Scientist: The starting design is a nanobody against a peptidase M1 leukotriene A4 hydrolase/aminopeptidase C-terminal domain-containing protein from Boreoeutheria.

Target: RAGGATALSAGSGARLSPSPIAGEPLQRELQALAECGLAQQVSAEVAKWVRVNRRPRKRKRKDREEVFEKLLPDQLVLLLEHLLEQKTVTPRTLQSLERIYRLSEQDAEVRHRWCELIVKHKYTKAYRDVERFLQEDQAMGIYLYGELMLSEDPRQQHLALRCFELSREQMDKSSAEVVAEMLF

Starting nanobody: QVQLVESGGGLVQAGGSLRLSCAASESISSFFSIGWFRQAPGPEREFVATIILDDGTTYYRNSVKGRFTISRDNAKNTVYLQMNNMKPEDTAVYYCAARSTEGGLKAKYFDYWGQGTQVTVSS

The two are predicted to dock like this:
């Protein structure tokens, strides 16, 4: 079995040790937030972003601007996970998300989901955020390398190669071998 | 139309050196990358080294880094693989390959291939 309930400590970046038997960590987190009413706040925020994302590109400003709430880091993770379920998120929406929540400056769990949005929607303006994340968080970075290669997009593949070459000497050997098999 | 011709293969003692050459039928600067793959007994071609031709950036398989050096001579339309401190596990058929467009470095992305040259490292 996975080595015990590790670092349930406070602080950003702490991760629950997932267990197949204990159910999905996301579902437990959603249940806890619903009991506090915080999930209702996330659901309302998701709805605002879905409306913003649906707006025609060149509309007059006769609609009122959405007012976005400040969210806790755990709420930001859930918001971004819901937005990852959207088939298409426009570059304008992605730019607004980054600006309003300062996504590039958040903790690793939030930045991981932000990077997934960048990669999924080929949002090239923010590829520097992907580069920084891969240099700073090698544990989560393995999944992001897989996503960069999955689309077979030439720019994303080249980005993955550059990032790996810069960091491979500092990666543990088994992680570097896994990433190398994805890239080469 | 594009042709790549490898040369320089042969038999070498462990610890020895060989230099492979890959001569292209057209300017190597017209490609995104030229690199070397190798195939030992088994189905898979293994990445060895690649040079990106616009900026000279090089990539190496970990097991050859520090021992092998890829380089180019634009005037001769040739890419070289200098192989030093060779080991029996380096024994393989070595293929030169070229990729026209930007992208990844897996074998399946390379458009043009040479016929291969045998390299054998005896212990």
């Amino acid at each position: 079995r996975a080595g015990g309930a590790t670092a349930l400590s406070a602080g950003s970046g702490a991760r629950l040790s997932p267990s197949p038997i204990a159910g999905e960590p996301l579902q437990r987190e959603l249940q806890a937030l619903a009991e506090c009413g915080l999930a209702q706040q996330v659901s309302a925020e998701v709805a605002k972003w879905v409306r913003v994302n649906r707006r025609p590109r060149k509309r007059k400003r006769k609609d009122r601007e959405e007012v976005f709430e400040k969210l806790l880091p755990d709420q930001l993770v859930l918001l971004l996970e819901h937005l990852l379920e959207q088939k298409t998120v426009t570059p304008r929406t992605l730019q607004s998300l980054e600006r309003i929540y300062r996504l590039s400056e958040q903790d690793a769990e939030v930045r991981h989901r932000w990077c997934e949005l960048i990669v999924k929607h080929k949002y090239t303006k923010a590829y520097r955020d992907v580069e920084r994340f891969l240099q700073e968080d090698q544990a989560m970075g393995i999944y992001l390398y897989g996503e960069l290669m999955l689309s077979e997009d030439p720019r994303q593949q080249h980005l993955a190669l550059r990032c790996f070459e810069l960091s491979r000497e500092q990666m543990d050997k088994s992680s570097a071998e896994v990433v190398a098999e994805m890239l080469f | 139309q594009v042709q790549l011709v490898e040369s320089g293969g042969g038999l070498v003692q462990a610890g020895g050196s060989l230099r492979l050459s890959c001569a292209a039928s057209e300017s190597i600067s017209s490609f995104f990358s030229i690199g070397w793959f190798r195939q030992a007994p088994g189905p898979e071609r293994e990445f060895v080294a690649t040079i990106i031709l616009d900026d000279g950036t090089t990539y190496y398989r970990n097991s050859v880094k520090g021992r092998f050096t890829i380089s180019r001579d634009n005037a001769k339309n040739t890419v070289y693989l200098q192989m030093n401190n060779m080991k029996p596990e380096d024994t393989a058929v070595y293929y030169c390959a070229a990729r026209s467009t930007e992208g990844g470095l897996k074998a399946k992305y390379f458009d043009y291939w040479g016929q291969g040259t045998q390299v054998t490292v005896s212990s």

Numbering each chain sequentially, how does it sit?

Colleague: It lies against a mostly helical patch. Its CDR3 reaches target residues including Gln157, His158, Leu161 and Phe184, while CDR2 and nearby framework meet the target's Leu161, Glu165 and Arg168. All structures and binding effects here are calculated, and only experiments could confirm them. Each mutant is compared with the template, the best design up to that point.

Scientist: What does Ser33Asn do in the nanobody's CDR1? The serine has no lasting target contact.

Colleague: It is predicted to be neutral, so the template stays. Asparagine finds no partner either, which probably explains the indifference.

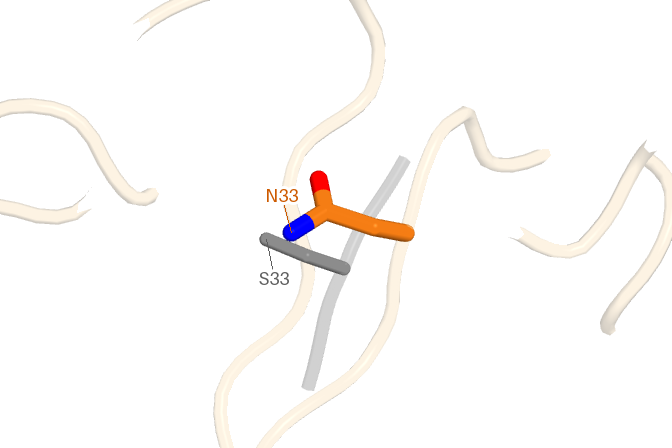
Ser33Asn, with no target residue near enough to draw; close-ups show old side chains in gray, new ones in orange and target residues in blue. Only one of the repeated predictions is pictured each time, with dashes for its possible hydrogen bonds; the text counts only contacts that most of the models share.

Scientist: And Ser100Arg with Glu102Leu, in CDR3? Ser100 has no regular partner, and Glu102 hydrogen-bonds to the target's His158.

Colleague: The calculation favors the pair, which becomes the template. Arg100 makes no consistent contact, Leu102 rests against the target's Pro154, Arg155 and His158, and the binder's Tyr59 now reaches target Phe184. Added nonpolar contact may help, but neither mutation can take the credit alone.

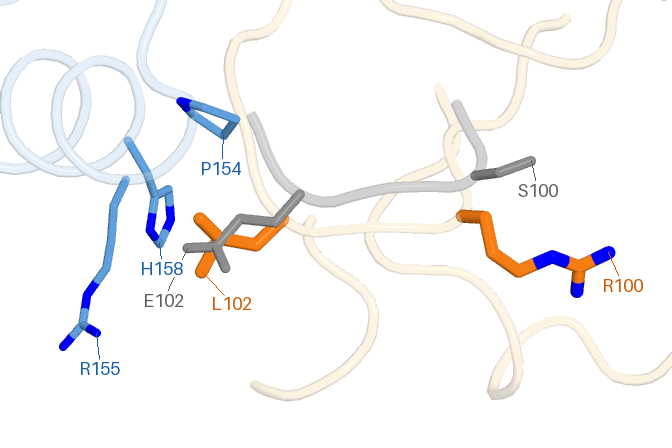
Glu102Leu and Ser100Arg, with target Pro154, Arg155 and His158.

Scientist: Leu105 in CDR3 leans on the target's Leu161 and Phe184. What about Leu105Gly?

Colleague: The model finds it about as likely to bind, and we keep leucine. Glycine gives up the side-chain packing but forms a backbone-to-backbone hydrogen bond with target Leu183, which may offset the loss.

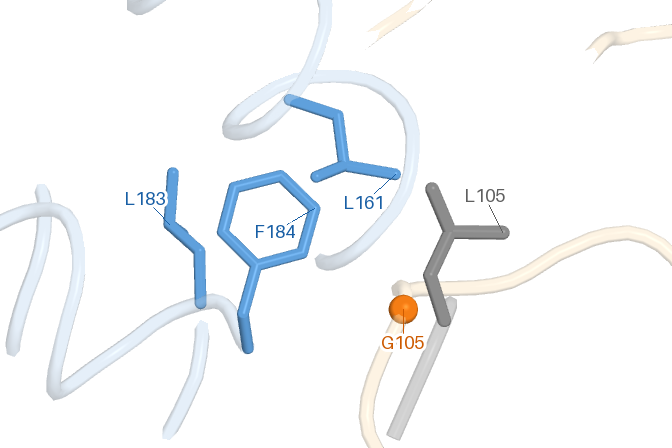
Leu105Gly, with target Leu161, Leu183 and Phe184.

Scientist: Take Arg99Phe with Gly104Arg, both in CDR3. Arg99 grazes the target's Pro154, and the Gly104 backbone hydrogen-bonds to its Gln157.

Colleague: This mutant is strongly disfavored by the calculation and is dropped. No reliable binding arrangement emerges, so I can't describe new contacts. Arginine may be too bulky for the glycine's place, though either change could be responsible.

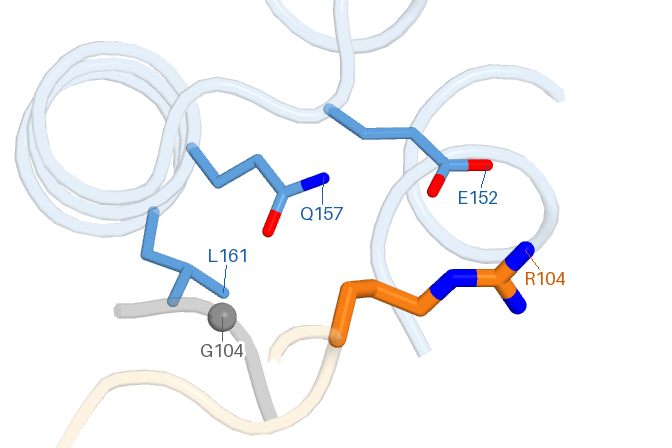
Gly104Arg overlaid on the template's pose, with target Glu152, Gln157 and Leu161.

Scientist: How about Asp55Ser in CDR2 with Tyr109Asn in CDR3? Asp55 has no stable contact, while Tyr109 lies against target Gln157 and hydrogen-bonds to it.

Colleague: Together they are predicted to be highly deleterious, so both original residues stay. The model cannot place this mutant with confidence. I suspect the loss of tyrosine's ring and reach, but Asp55 could also matter to its loop's shape.

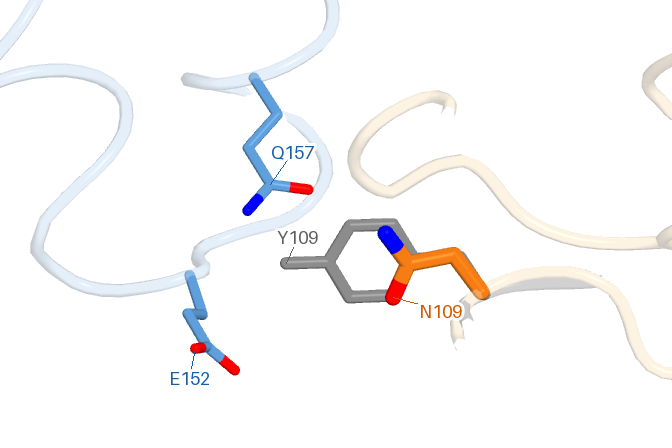
Tyr109Asn overlaid on the template's pose, with target Glu152 and Gln157.

Scientist: Ile52 in CDR2 has no persistent contact with the target. What happens with Ile52Glu?

Colleague: It is predicted to be beneficial and joins the template. Glu52 touches target His158 and hydrogen-bonds to it. Elsewhere, the binder's Tyr59, Leu102 and Lys106 lose their packing with Phe184, Pro154 and Leu183, respectively. A carboxylate is a good partner for a histidine ring's NH, and that bond plausibly outweighs the losses.

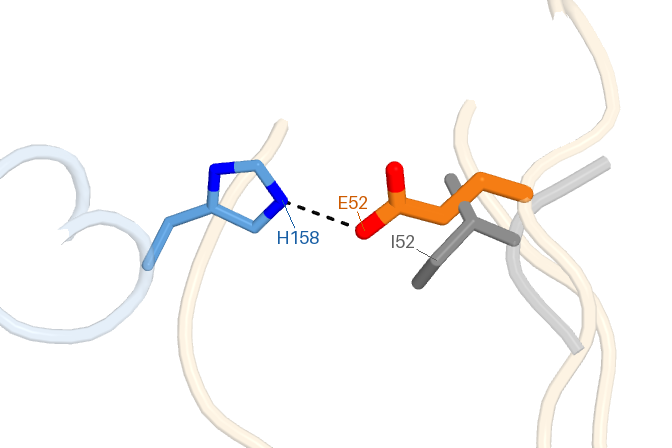
Ile52Glu, with target His158.

Scientist: The binder's Gly104 now just brushes target Gln157 and Leu161. And Gly104Leu?

Colleague: By the model, it is far less likely to bind, and glycine stays. The mutant has no dependable placement. The loop may pass too close to the target for a large side chain, or need a backbone shape that suits glycine.

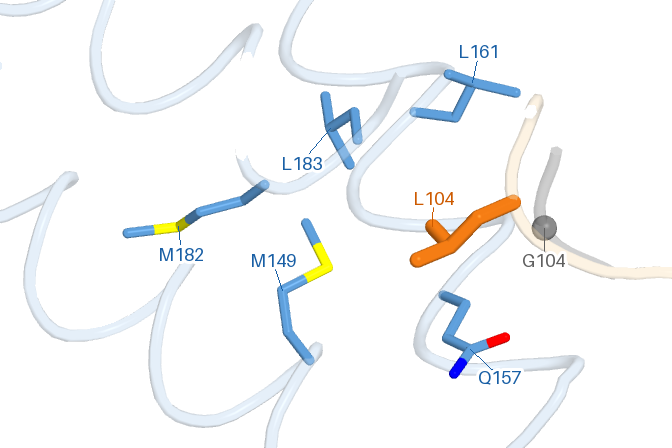
Gly104Leu, with target Met149, Gln157, Leu161, Met182 and Leu183.

Scientist: The binder's Leu102 sits against target Arg155 and His158. What does Leu102Val do?

Colleague: The calculation disfavors it, leaving the template unchanged. Valine keeps His158 but loses Arg155, probably because it is too short to span both.

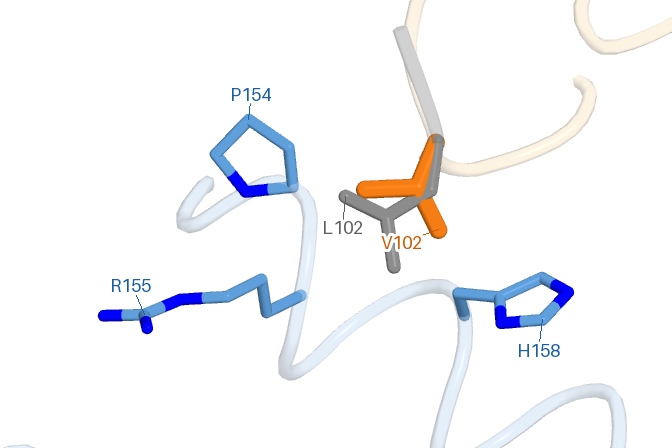
Leu102Val, with target Pro154, Arg155 and His158.

Scientist: Consider Phe32Val in CDR1 with Tyr59Ile in CDR2. Phe32 contacts the target's His158, and Tyr59 covers its Leu161 and Glu165.

Colleague: That combination is predicted to be severely deleterious and is set aside. The complex is too uncertain to read contacts from. Smaller, branched side chains may cover the helix poorly compared with flat rings, but I can't divide the blame.

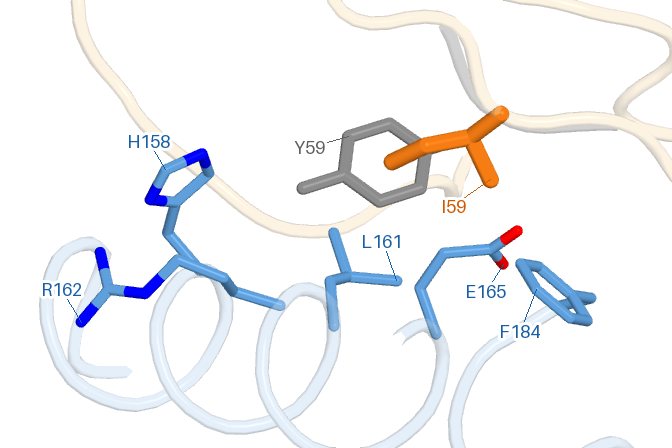
Tyr59Ile overlaid on the template's pose, with target His158, Leu161, Arg162, Glu165 and Phe184.

Scientist: And Tyr59Asn alone, changing that same ring over target Leu161 and Glu165?

Colleague: The mutant is less likely to bind, by the model, so tyrosine remains. Asparagine only skims those residues. The binder's Tyr60 regains a backbone hydrogen bond to target Arg168, and Leu102 regains target Pro154, but these apparently cannot replace the ring's broad contact.

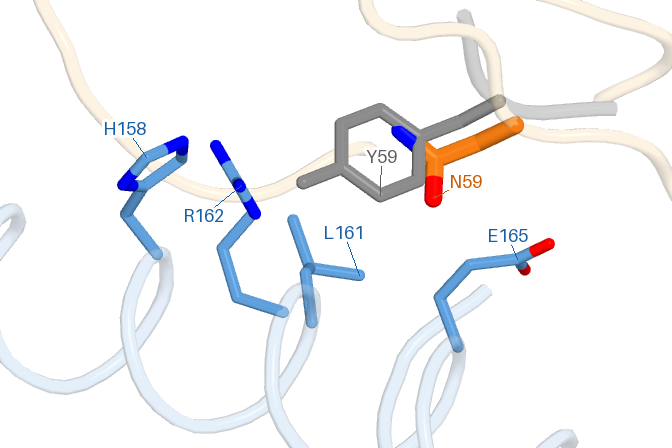
Tyr59Asn, with target His158, Leu161, Arg162 and Glu165.

Scientist: What about Arg99His by itself? That CDR3 arginine has only a glancing contact with target Pro154.

Colleague: It is predicted to be deleterious, and we keep arginine. Histidine has no regular target contact. So small a loss hardly explains the result; Arg99 may help support the loop.

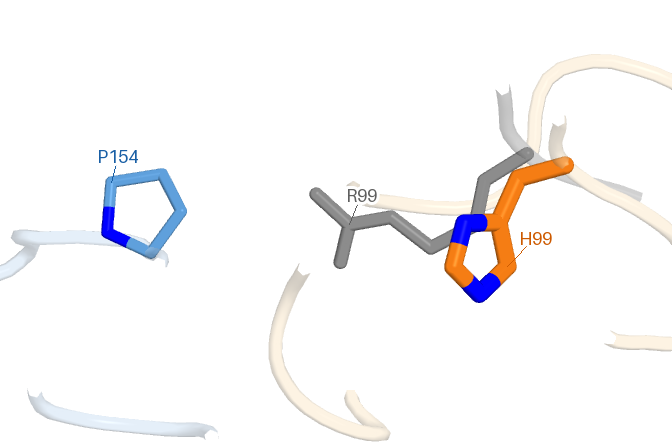
Arg99His, with target Pro154.

Scientist: Back to the binder's Leu105, against target Leu161 and Phe184. How does Leu105Ala fare?

Colleague: It is favored by the calculation and becomes the new template. Alanine retains both contacts. The binder's Lys106 gains a hydrogen bond to the target's Met182 backbone and packing with Leu183, while Tyr60's backbone bonds to target Arg168. A methyl group may let the loop settle better than leucine does, while keeping the packing that glycine gave up.

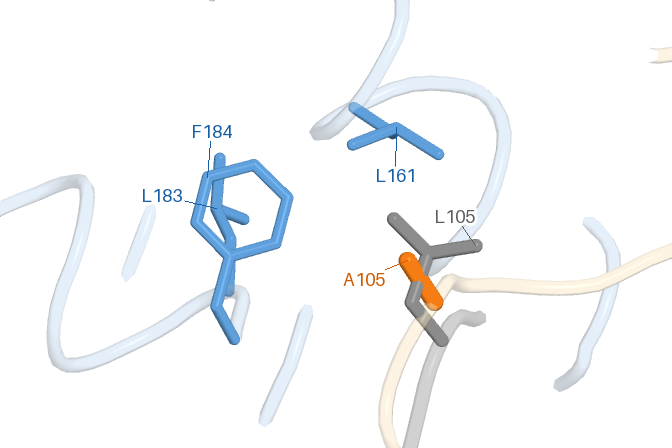
Leu105Ala, with target Leu161, Leu183 and Phe184.

Scientist: What of Gly103Glu with Gly104Val in CDR3? Both glycines lightly touch target Pro154, His158 and Leu161, and Gly104 also brushes Gln157.

Colleague: The model rates this mutant much less likely to bind, so both glycines stay. It yields no trustworthy complex. Crowding or backbone strain would fit the other changes at 104, though none of the effect can be pinned on valine alone.

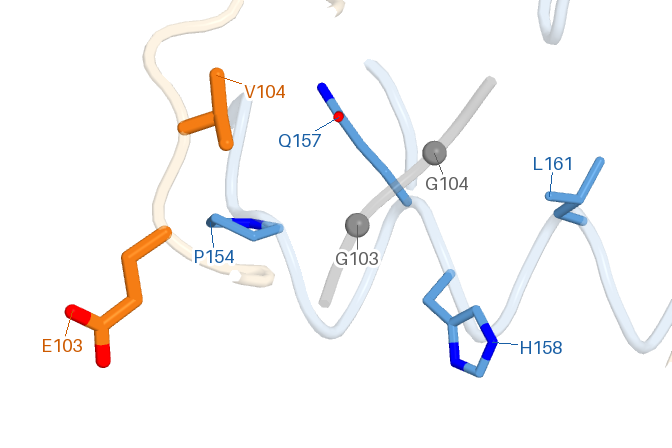
Gly104Val and Gly103Glu overlaid on the template's pose, with target Pro154, Gln157, His158 and Leu161.

Scientist: The binder's Tyr59 now lies across target Leu161, Arg162 and Glu165. And Tyr59Asp?

Colleague: The calculation heavily disfavors it, and it is not kept. Its position on the target is unresolved. Like asparagine, aspartate lacks the ring, and it would also put negative charge near Glu165, which may explain the larger penalty.

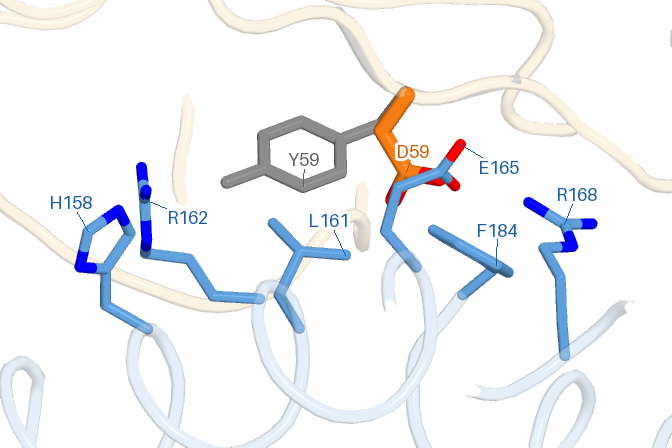
Tyr59Asp overlaid on the template's pose, with target His158, Leu161, Arg162, Glu165, Arg168 and Phe184.

Scientist: Leu102Glu restores the starting residue, where leucine contacts target Arg155 and His158. What happens?

Colleague: The prediction is neutral, so leucine carries on. Glutamate touches both residues and hydrogen-bonds to His158. Given the valine result, reach seems to matter more than hydrophobicity here. It also cautions against crediting leucine for the earlier paired gain, although the template has since changed.

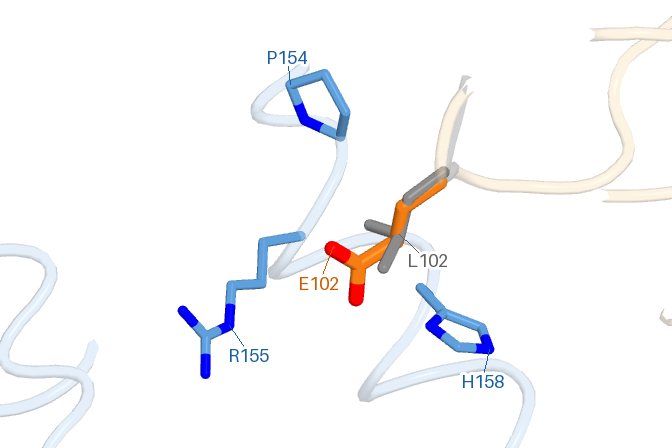
Leu102Glu, with target Pro154, Arg155 and His158.

Scientist: Gly103 in the binder skims target Pro154, His158 and Leu161. What does Gly103Tyr give?

Colleague: A strongly deleterious prediction, so the template stands. Tyrosine rests on Pro154, but the binder's Lys106 loses its bond to target Met182 and its packing with Leu183. The ring probably displaces the loop, costing more than it adds.

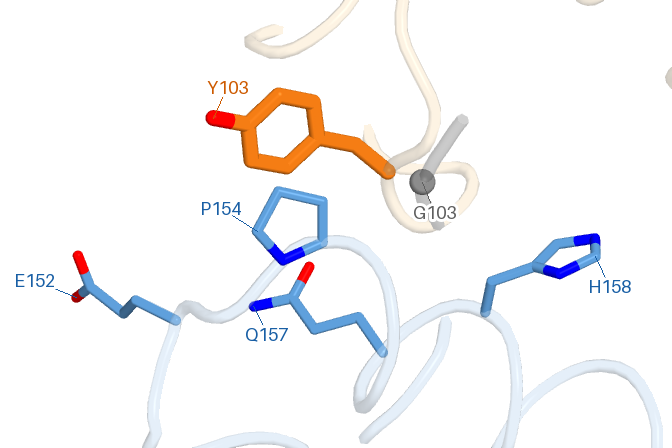
Gly103Tyr, with target Glu152, Pro154, Gln157 and His158.

Scientist: And Leu102Glu with Ala105Leu? The binder's Leu102 meets target Arg155 and His158, and Ala105 meets Leu161 and Phe184.

Colleague: This mutant is much less likely to bind, by the model, and is discarded. Both positions keep their partners, though Glu102 shows no hydrogen bond, and the Gly104 backbone bonds to target Gln157. The Lys106 and Tyr60 contacts gained with alanine disappear. Since Leu102Glu alone is neutral, leucine's bulk at 105 is the likelier cause, perhaps aggravated by the pairing.

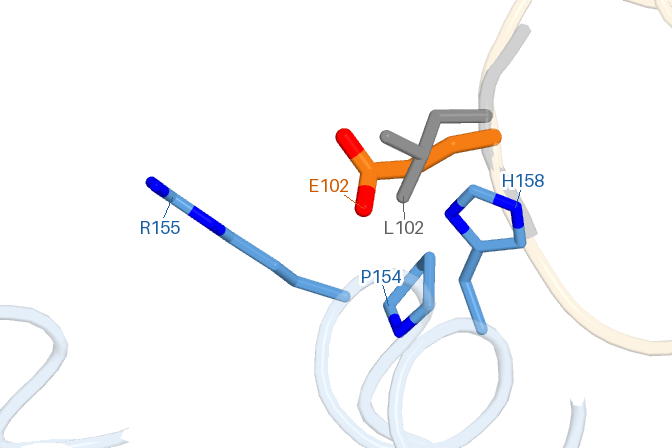
Leu102Glu, with target Pro154, Arg155 and His158.

Scientist: Which design is best overall?

Colleague: The one carrying Ile52Glu, Ser100Arg, Glu102Leu and Leu105Ala. The calculation favors it greatly over the start, with moderate confidence in its interface.

Final nanobody: QVQLVESGGGLVQAGGSLRLSCAASESISSFFSIGWFRQAPGPEREFVATIELDDGTTYYRNSVKGRFTISRDNAKNTVYLQMNNMKPEDTAVYYCAARRTLGGAKAKYFDYWGQGTQVTVSS

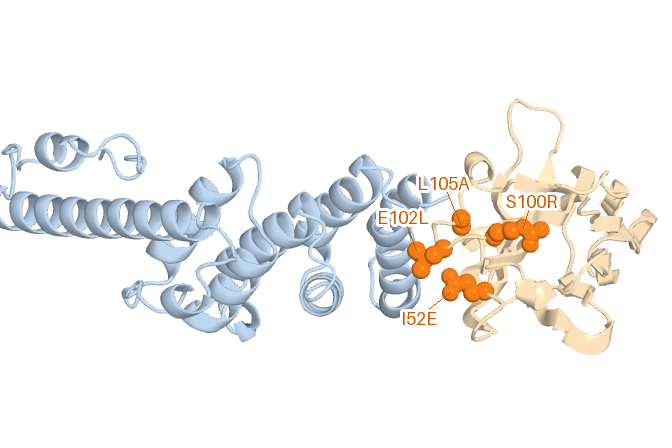
The final complex, with the target in pale blue, the binder in pale orange and side chains that differ from the start as orange spheres.

Scientist: So what does this target want from a binder?

Colleague: The predictions favor surrounding the target's His158 with a hydrogen-bonding glutamate at binder position 52 and a side chain with enough reach at 102, leucine or glutamate. They favor tyrosine at 59 across target Leu161, Arg162 and Glu165, and a small alanine at 105 against Leu161 and Phe184, with Lys106 meeting target Met182, Leu183 and Phe184. Glycines at 103 and 104 and arginine at 99 are best kept.

The binder's Phe32 on His158 and Tyr109 on Gln157 look worth preserving, though each changes only in a pair. The modelled framework contacts, untested by mutation, are Phe47 on target Phe184, Tyr60 and Asn62 bonding to Arg168, and Lys65 forming a salt bridge with Glu165 despite lying near the like-charged Arg168.

The predictions argue against bulk at binder positions 103 to 105, a short branched residue at 102, and a small polar or, especially, acidic replacement for Tyr59.